# Side-chain swaps in a minibinder for a Fibrobacter protein

The target was the Type I restriction enzyme R protein N-terminal domain-containing protein from Fibrobacter.

Target sequence: MTHETLYDPIRKKDVPATPEEHVRQATIRFLLDVVKVPAHLITVEFGLCAIEPATDDRVDIIVNNFREGSPLDKPWLLVECKAPGEYTWDSLQVQLNRYLKVLTPKYVMLALGDATAYFEYDAATRRFSKIVGLPIF

Starting minibinder sequence: NLNLLSSGSGSAMPLTIKEQIDEAMEELRRRGVPEDLVEEVREVYEEERPSKTEAEGMIVGIVFIIREYPRNLPARLRIYLRANRRELRRRRAQ

All structures were computer-generated models, and every effect on binding was predicted from them rather than measured.

## 1. V60T

Binder V60, in helix 3, rested against target F30, V34 and I136. With V60T in place, the binder was predicted to underperform the starting design, which remained the parent sequence.

Threonine kept the contacts with V34 and I136 but lost F30, while binder P14 picked up target A117. The swap replaced a methyl group with a hydroxyl at nearly constant size, so the likely cost was placing a polar group among hydrophobic neighbors.

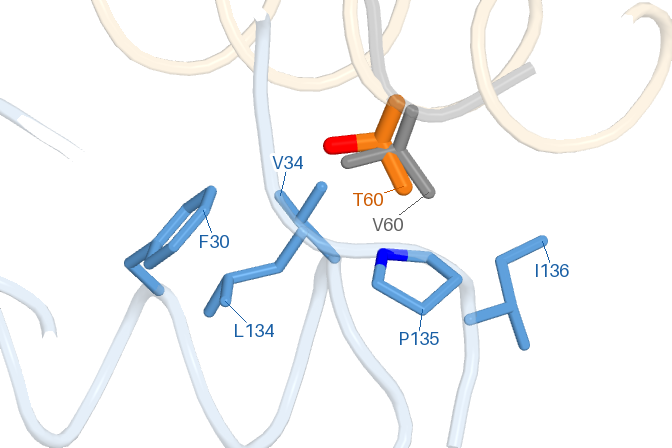
V60T beside target F30, V34 and I136, with the old side chain in gray, the new one in orange and target residues in blue. The close-ups each come from a single predicted structure, whose polar contacts are dashed; the text counts only contacts that most of the models share.

## 2. E56T

Binder E56, a turn earlier in helix 3, lay against the ring of target F30. The predicted effect of E56T was a severe impairment, and the swap was dropped.

The mutant could not be placed reliably on the target, so its contacts were unknown. Threonine is short and branches at the β-carbon, next to the backbone; it may have lacked the reach of glutamate and suited the helix less well.

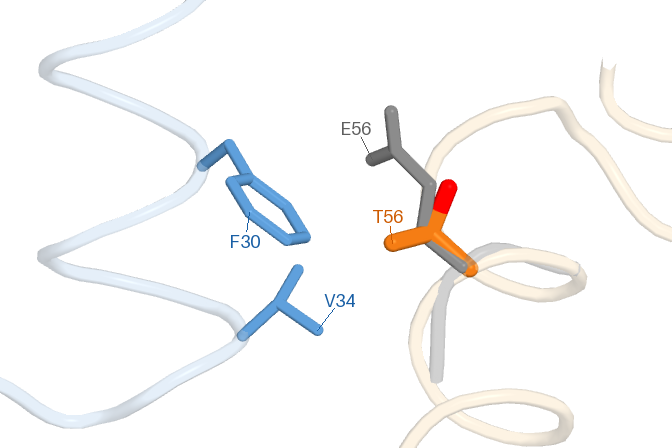
E56T overlaid on the parent's pose, with target F30 and V34.

## 3. L4F and V60S

This mutant changed binder L4, a loop residue touching target F128, together with binder V60, which faced target F30, V34 and I136. The pair was computed to be strongly unfavorable for binding and was discarded.

No dependable model of the complex emerged. Serine plausibly repeated the polarity problem of threonine while filling less space, but the larger ring at position 4 could also have contributed.

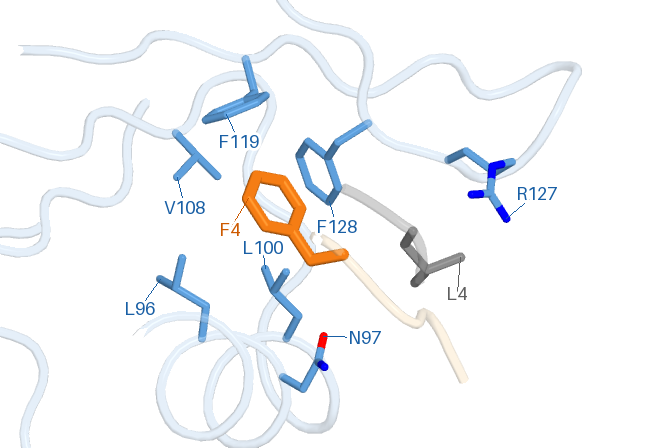
L4F among target L96, L100, V108, F119 and F128.

## 4. I59W and V60I

In helix 3, binder I59 only grazed target V132 and G133, while its neighbor V60 occupied the patch formed by target F30, V34 and I136. With I59W and V60I in place, the binder was expected to fall far short of the parent sequence, which was retained.

The bound arrangement was uncertain. Both swaps preserved hydrophobic character and added bulk, suggesting that the helix had become too crowded to seat properly, although neither could be blamed individually.

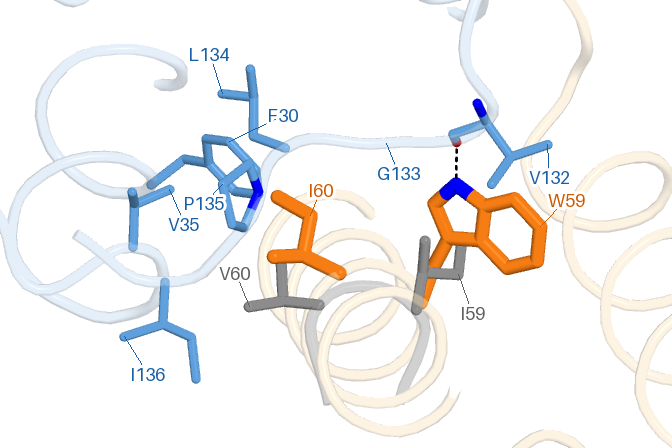
I59W and V60I with target F30, V132, G133 and I136.

## 5. T16R

Binder T16, in the loop before helix 1, made only glancing contact with target D114 and A115. The models marked T16R as a probable improvement, and this mutant became the parent sequence.

Arginine lay along D114 and formed a salt bridge with it, so a long, positive side chain reaching an acidic partner was the likely source of the gain. The binder's N-terminus also adjusted: N1 made a backbone-to-backbone hydrogen bond with target F128, and L2 gained a backbone hydrogen bond to target Q93 and contact with target V108. Binder L4 lost its contact with F128.

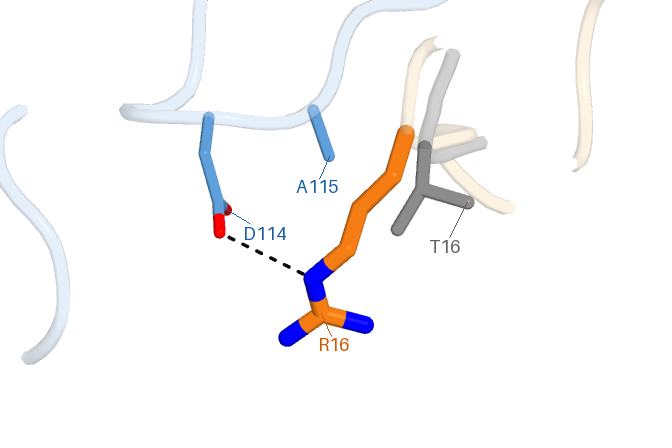
T16R next to target D114 and A115.

## 6. E56Q

In the new parent sequence, binder E56 touched both F30 and V34 of the target. E56Q was predicted to be roughly neutral for binding and was not carried forward.

Glutamine stayed against F30, though no longer against V34. It has the length and shape of glutamate without the charge. Set beside E56T, this suggested that side-chain geometry mattered more here than a negative charge.

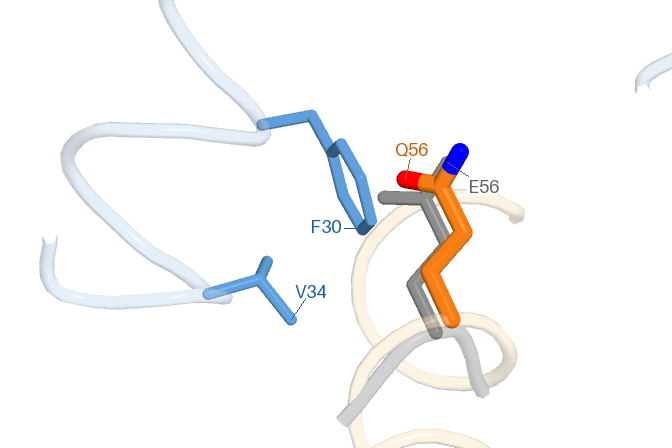
E56Q facing target F30 and V34.

## 7. N3G and S11A

Both swaps fell in the binder's N-terminal loop, where N3 brushed target Q93 and S11 had a backbone hydrogen bond to target K130. With N3G and S11A in place, modelled binding fell below that of the parent sequence, and neither swap was kept.

G3 and A11 made only marginal contact with target R127 and K130, respectively. Binder N1 lost its hydrogen bond with target F128, and binder L2 lost its bond to target Q93 and its contact with target L100. Glycine may have loosened the terminus, but its effect could not be separated from the missing bond at position 11.

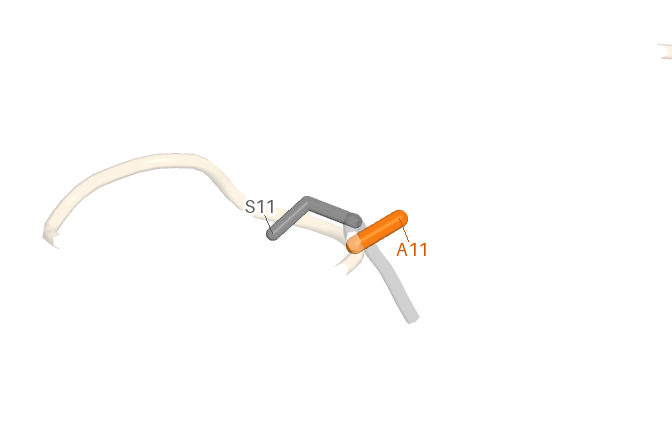
A close view of the binder's S11A swap.

## 8. L5R and A12K

In the same loop, binder L5 leaned on target W89 and binder A12 on target F119. The computed verdict on L5R with A12K was a large impairment, leaving the parent sequence unchanged.

Modelling gave no trustworthy placement for this mutant. Two nonpolar residues facing aromatic rings had become long and positively charged, and the cost of burying either charge, or of fitting either side chain, may have been too great.

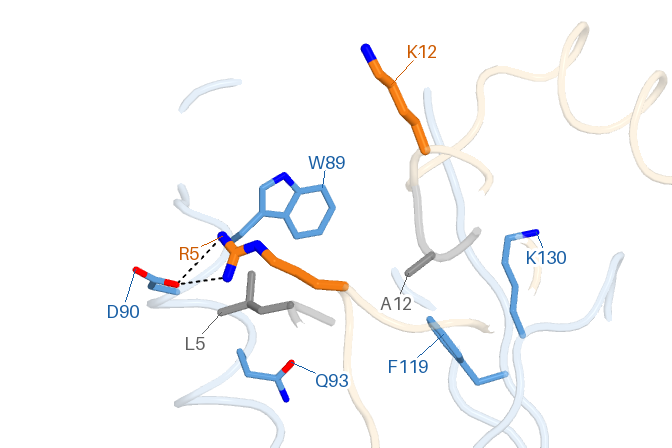
L5R and A12K near target W89, D90, F119 and K130.

## 9. E23R

Binder E23, in helix 1, sat at the fringe of the interface and scarcely reached target V132. E23R was predicted to be unfavorable for binding and was set aside.

The arginine brought a positive charge close to target K130, making repulsion a plausible explanation. Binder Q20 also lost a hydrogen bond to target T116, and binder V63 lost contact with target L134. In contrast to T16R, this swap gave arginine a basic neighbor instead of an acidic one.

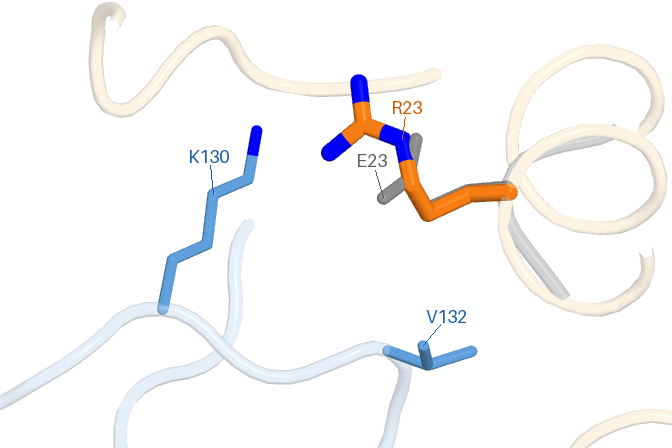
E23R alongside target K130 and V132.

## 10. N1V

Binder N1 paired its backbone with those of target R126 and F128. With N1V in place, the binder was expected to roughly match the parent sequence, so asparagine stayed.

Valine preserved the hydrogen bonds to both residues, probably because they required no particular side chain. The bond from binder Q20 to target T116 disappeared here too, hinting that its loss had not been the main trouble with E23R.

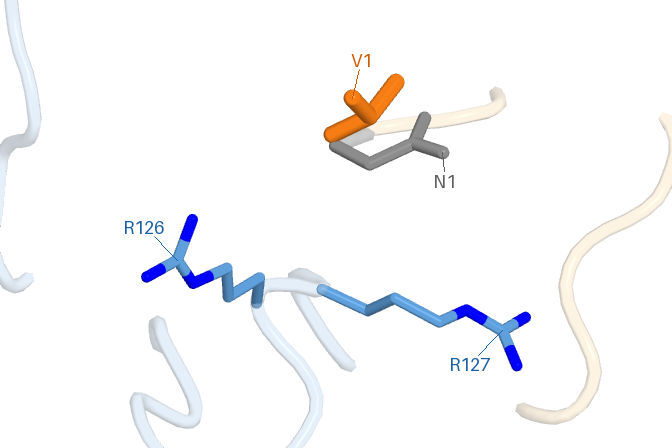
N1V beside target R126 and R127.

## 11. E56I

This swap put isoleucine in place of binder E56, which lay across target F30 and V34. In the predictions, E56I amounted to a major impairment, and glutamate was retained.

No convincing bound structure was obtained. Isoleucine might seem a natural partner for those hydrophobic residues, but it shares the β-branch of threonine. Taken together, the swaps at position 56 pointed to a need for a long side chain that is slender near the backbone, as glutamate and glutamine are.

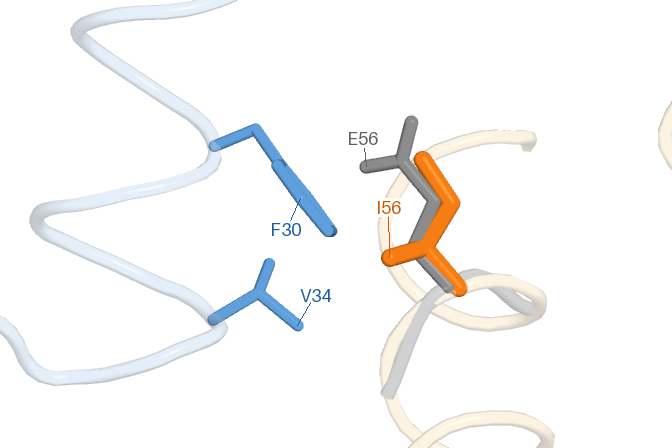
E56I superimposed on the parent's pose, with target F30 and V34.

## 12. A12G and A24L

Binder A12, in the loop, touched target F119, whereas binder A24, in helix 1, hardly reached target V132. The combination of A12G and A24L was computed to be favorable for binding, and both swaps entered the parent sequence.

L24 settled against V132, while G12 only skimmed target W89, A117, F119 and K130. Binder E27 and V63 gave up their contacts with V132, and binder Q20 lost its bond to target T116. Leucine may have covered the valine more effectively, or glycine may have relaxed the loop; neither swap was tested alone.

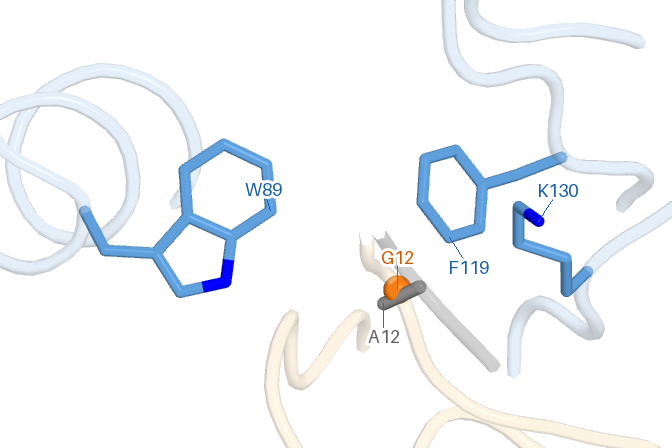
A12G with target W89, F119 and K130.

## 13. R67W

Binder R67, in helix 3, formed a salt bridge with target E120, hydrogen-bonded to target Y107, and lay against both that tyrosine and target P135. With R67W in place, the binder was predicted to trail the parent sequence, and the swap was rejected.

The binder adopted a different pose, in which tryptophan found no consistent partner. Arginine probably suited this site because it combined an aliphatic stem for packing with a charged, hydrogen-bonding tip, which a rigid, neutral ring could not reproduce.

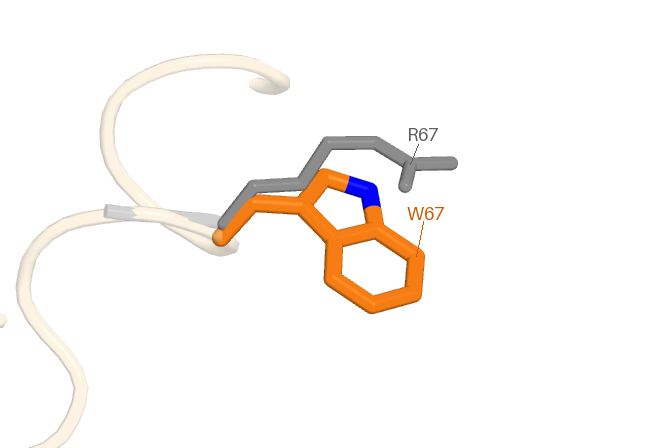
R67W, with the parent binder overlaid on the mutant's pose.

## 14. Q20Y

By this stage binder Q20, in helix 1, touched target V132 and hydrogen-bonded to its backbone. The modelled consequence of Q20Y was a steep loss of binding, so the parent sequence kept glutamine.

The mutant's position on the target was left unresolved. A bulky tyrosine ring probably could not fit where the flexible amide had approached the backbone, or offer a hydrogen bond at the same distance.

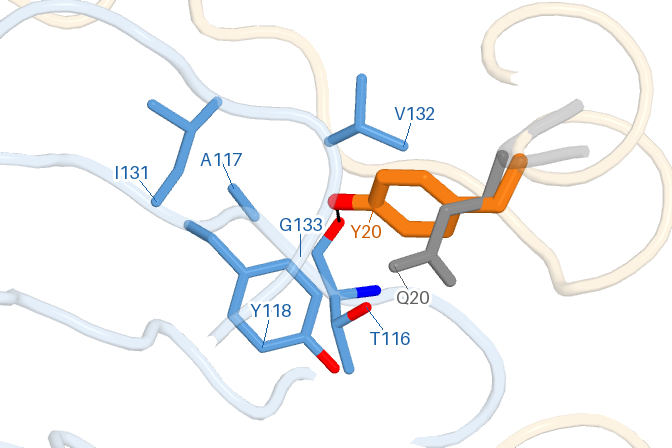
Q20Y near target T116, Y118, I131 and V132.

## 15. F64T

Despite its size, binder F64 in helix 3 had little contact with target P135 and I136. F64T was predicted to be favorable for binding, and the mutant became the parent sequence.

Threonine nestled against I136 and hydrogen-bonded to its backbone. The gain probably came from trading an underused ring for a small side chain that made both kinds of contact. Here the hydroxyl had a partner, which V60T had apparently lacked.

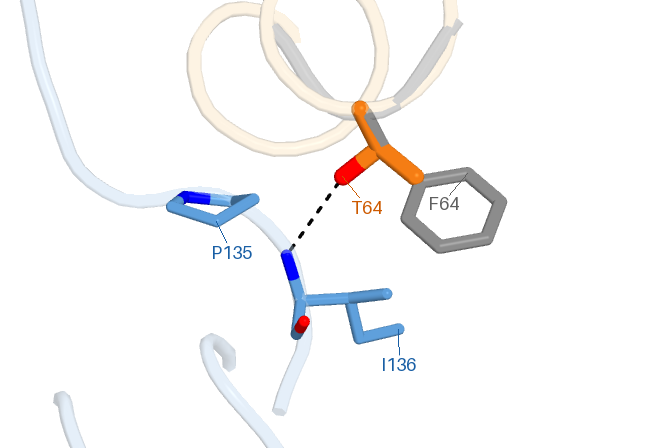
F64T next to target P135 and I136.

## 16. V60F

Binder V60 now sat among target F30, V34, P135 and I136. With V60F in place, the binder was predicted to underperform the parent sequence by a wide margin, and valine was kept.

Phenylalanine touched target V34, V35, L134, P135 and I136 but missed F30. Binder K52 gained a hydrogen bond to the backbone of target G113, while binder Q20 lost its bond to target V132, and binder E56 and V63 parted from target V34 and L134, respectively. The ring seemed too large for the site, reaching new neighbors at the expense of the surrounding fit.

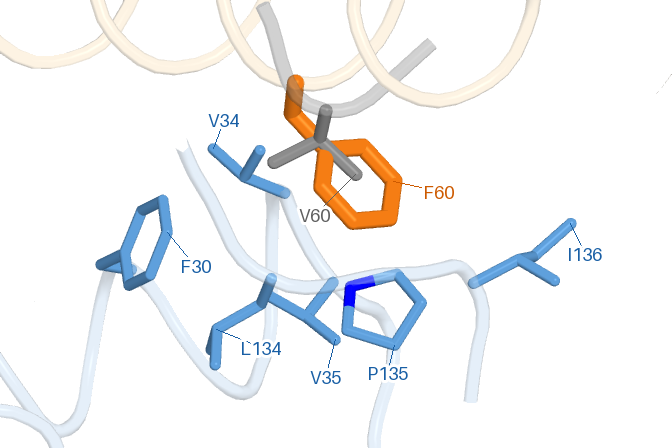
V60F among target F30, V34, V35, L134, P135 and I136.

## What the target wants from a binder

The best design in the series carried A12G, T16R, A24L and F64T. It was predicted to bind far better than the starting design, and its interface was modelled with confidence.

Final sequence: NLNLLSSGSGSGMPLRIKEQIDELMEELRRRGVPEDLVEEVREVYEEERPSKTEAEGMIVGIVTIIREYPRNLPARLRIYLRANRRELRRRRAQ

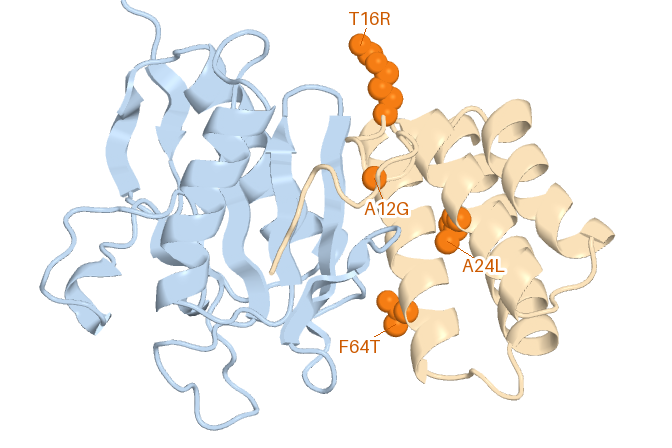
The final complex, with the target in pale blue, the binder in pale orange and side chains that differ from the start as orange spheres.

In the binder's N-terminal loop, the predictions favored backbone pairing supported by nonpolar side chains. Binder positions 1 and 15 bonded to the backbone of target F128 and T116, respectively, and position 1 accepted asparagine or valine. Binder L2, L4 and P14 covered a hydrophobic surface that included target W89, L100, L112 and F119, while arginine at position 16 complemented target D114.

In helix 1, the preferred arrangement centered on target V132, with binder Q20 bonding to its backbone and binder L24 resting against it. That leucine was favored only as tested, together with glycine at position 12.

In helix 3, the models favored glutamate or glutamine at position 56 and a compact valine at 60 against target F30 and its neighbors, with binder V63 covering target G133 to P135. Threonine at 64 served the backbone of target I136, and arginine at 67 engaged target Y107 and E120.

The predictions argued against β-branched residues at binder position 56, polarity or a large ring at 60, aromatic replacements at 20 and 67, and positive charge at 23 near target K130. Evidence from paired swaps also discouraged added bulk at 59 and 60, positive charges at 5 and 12, and N3G combined with S11A.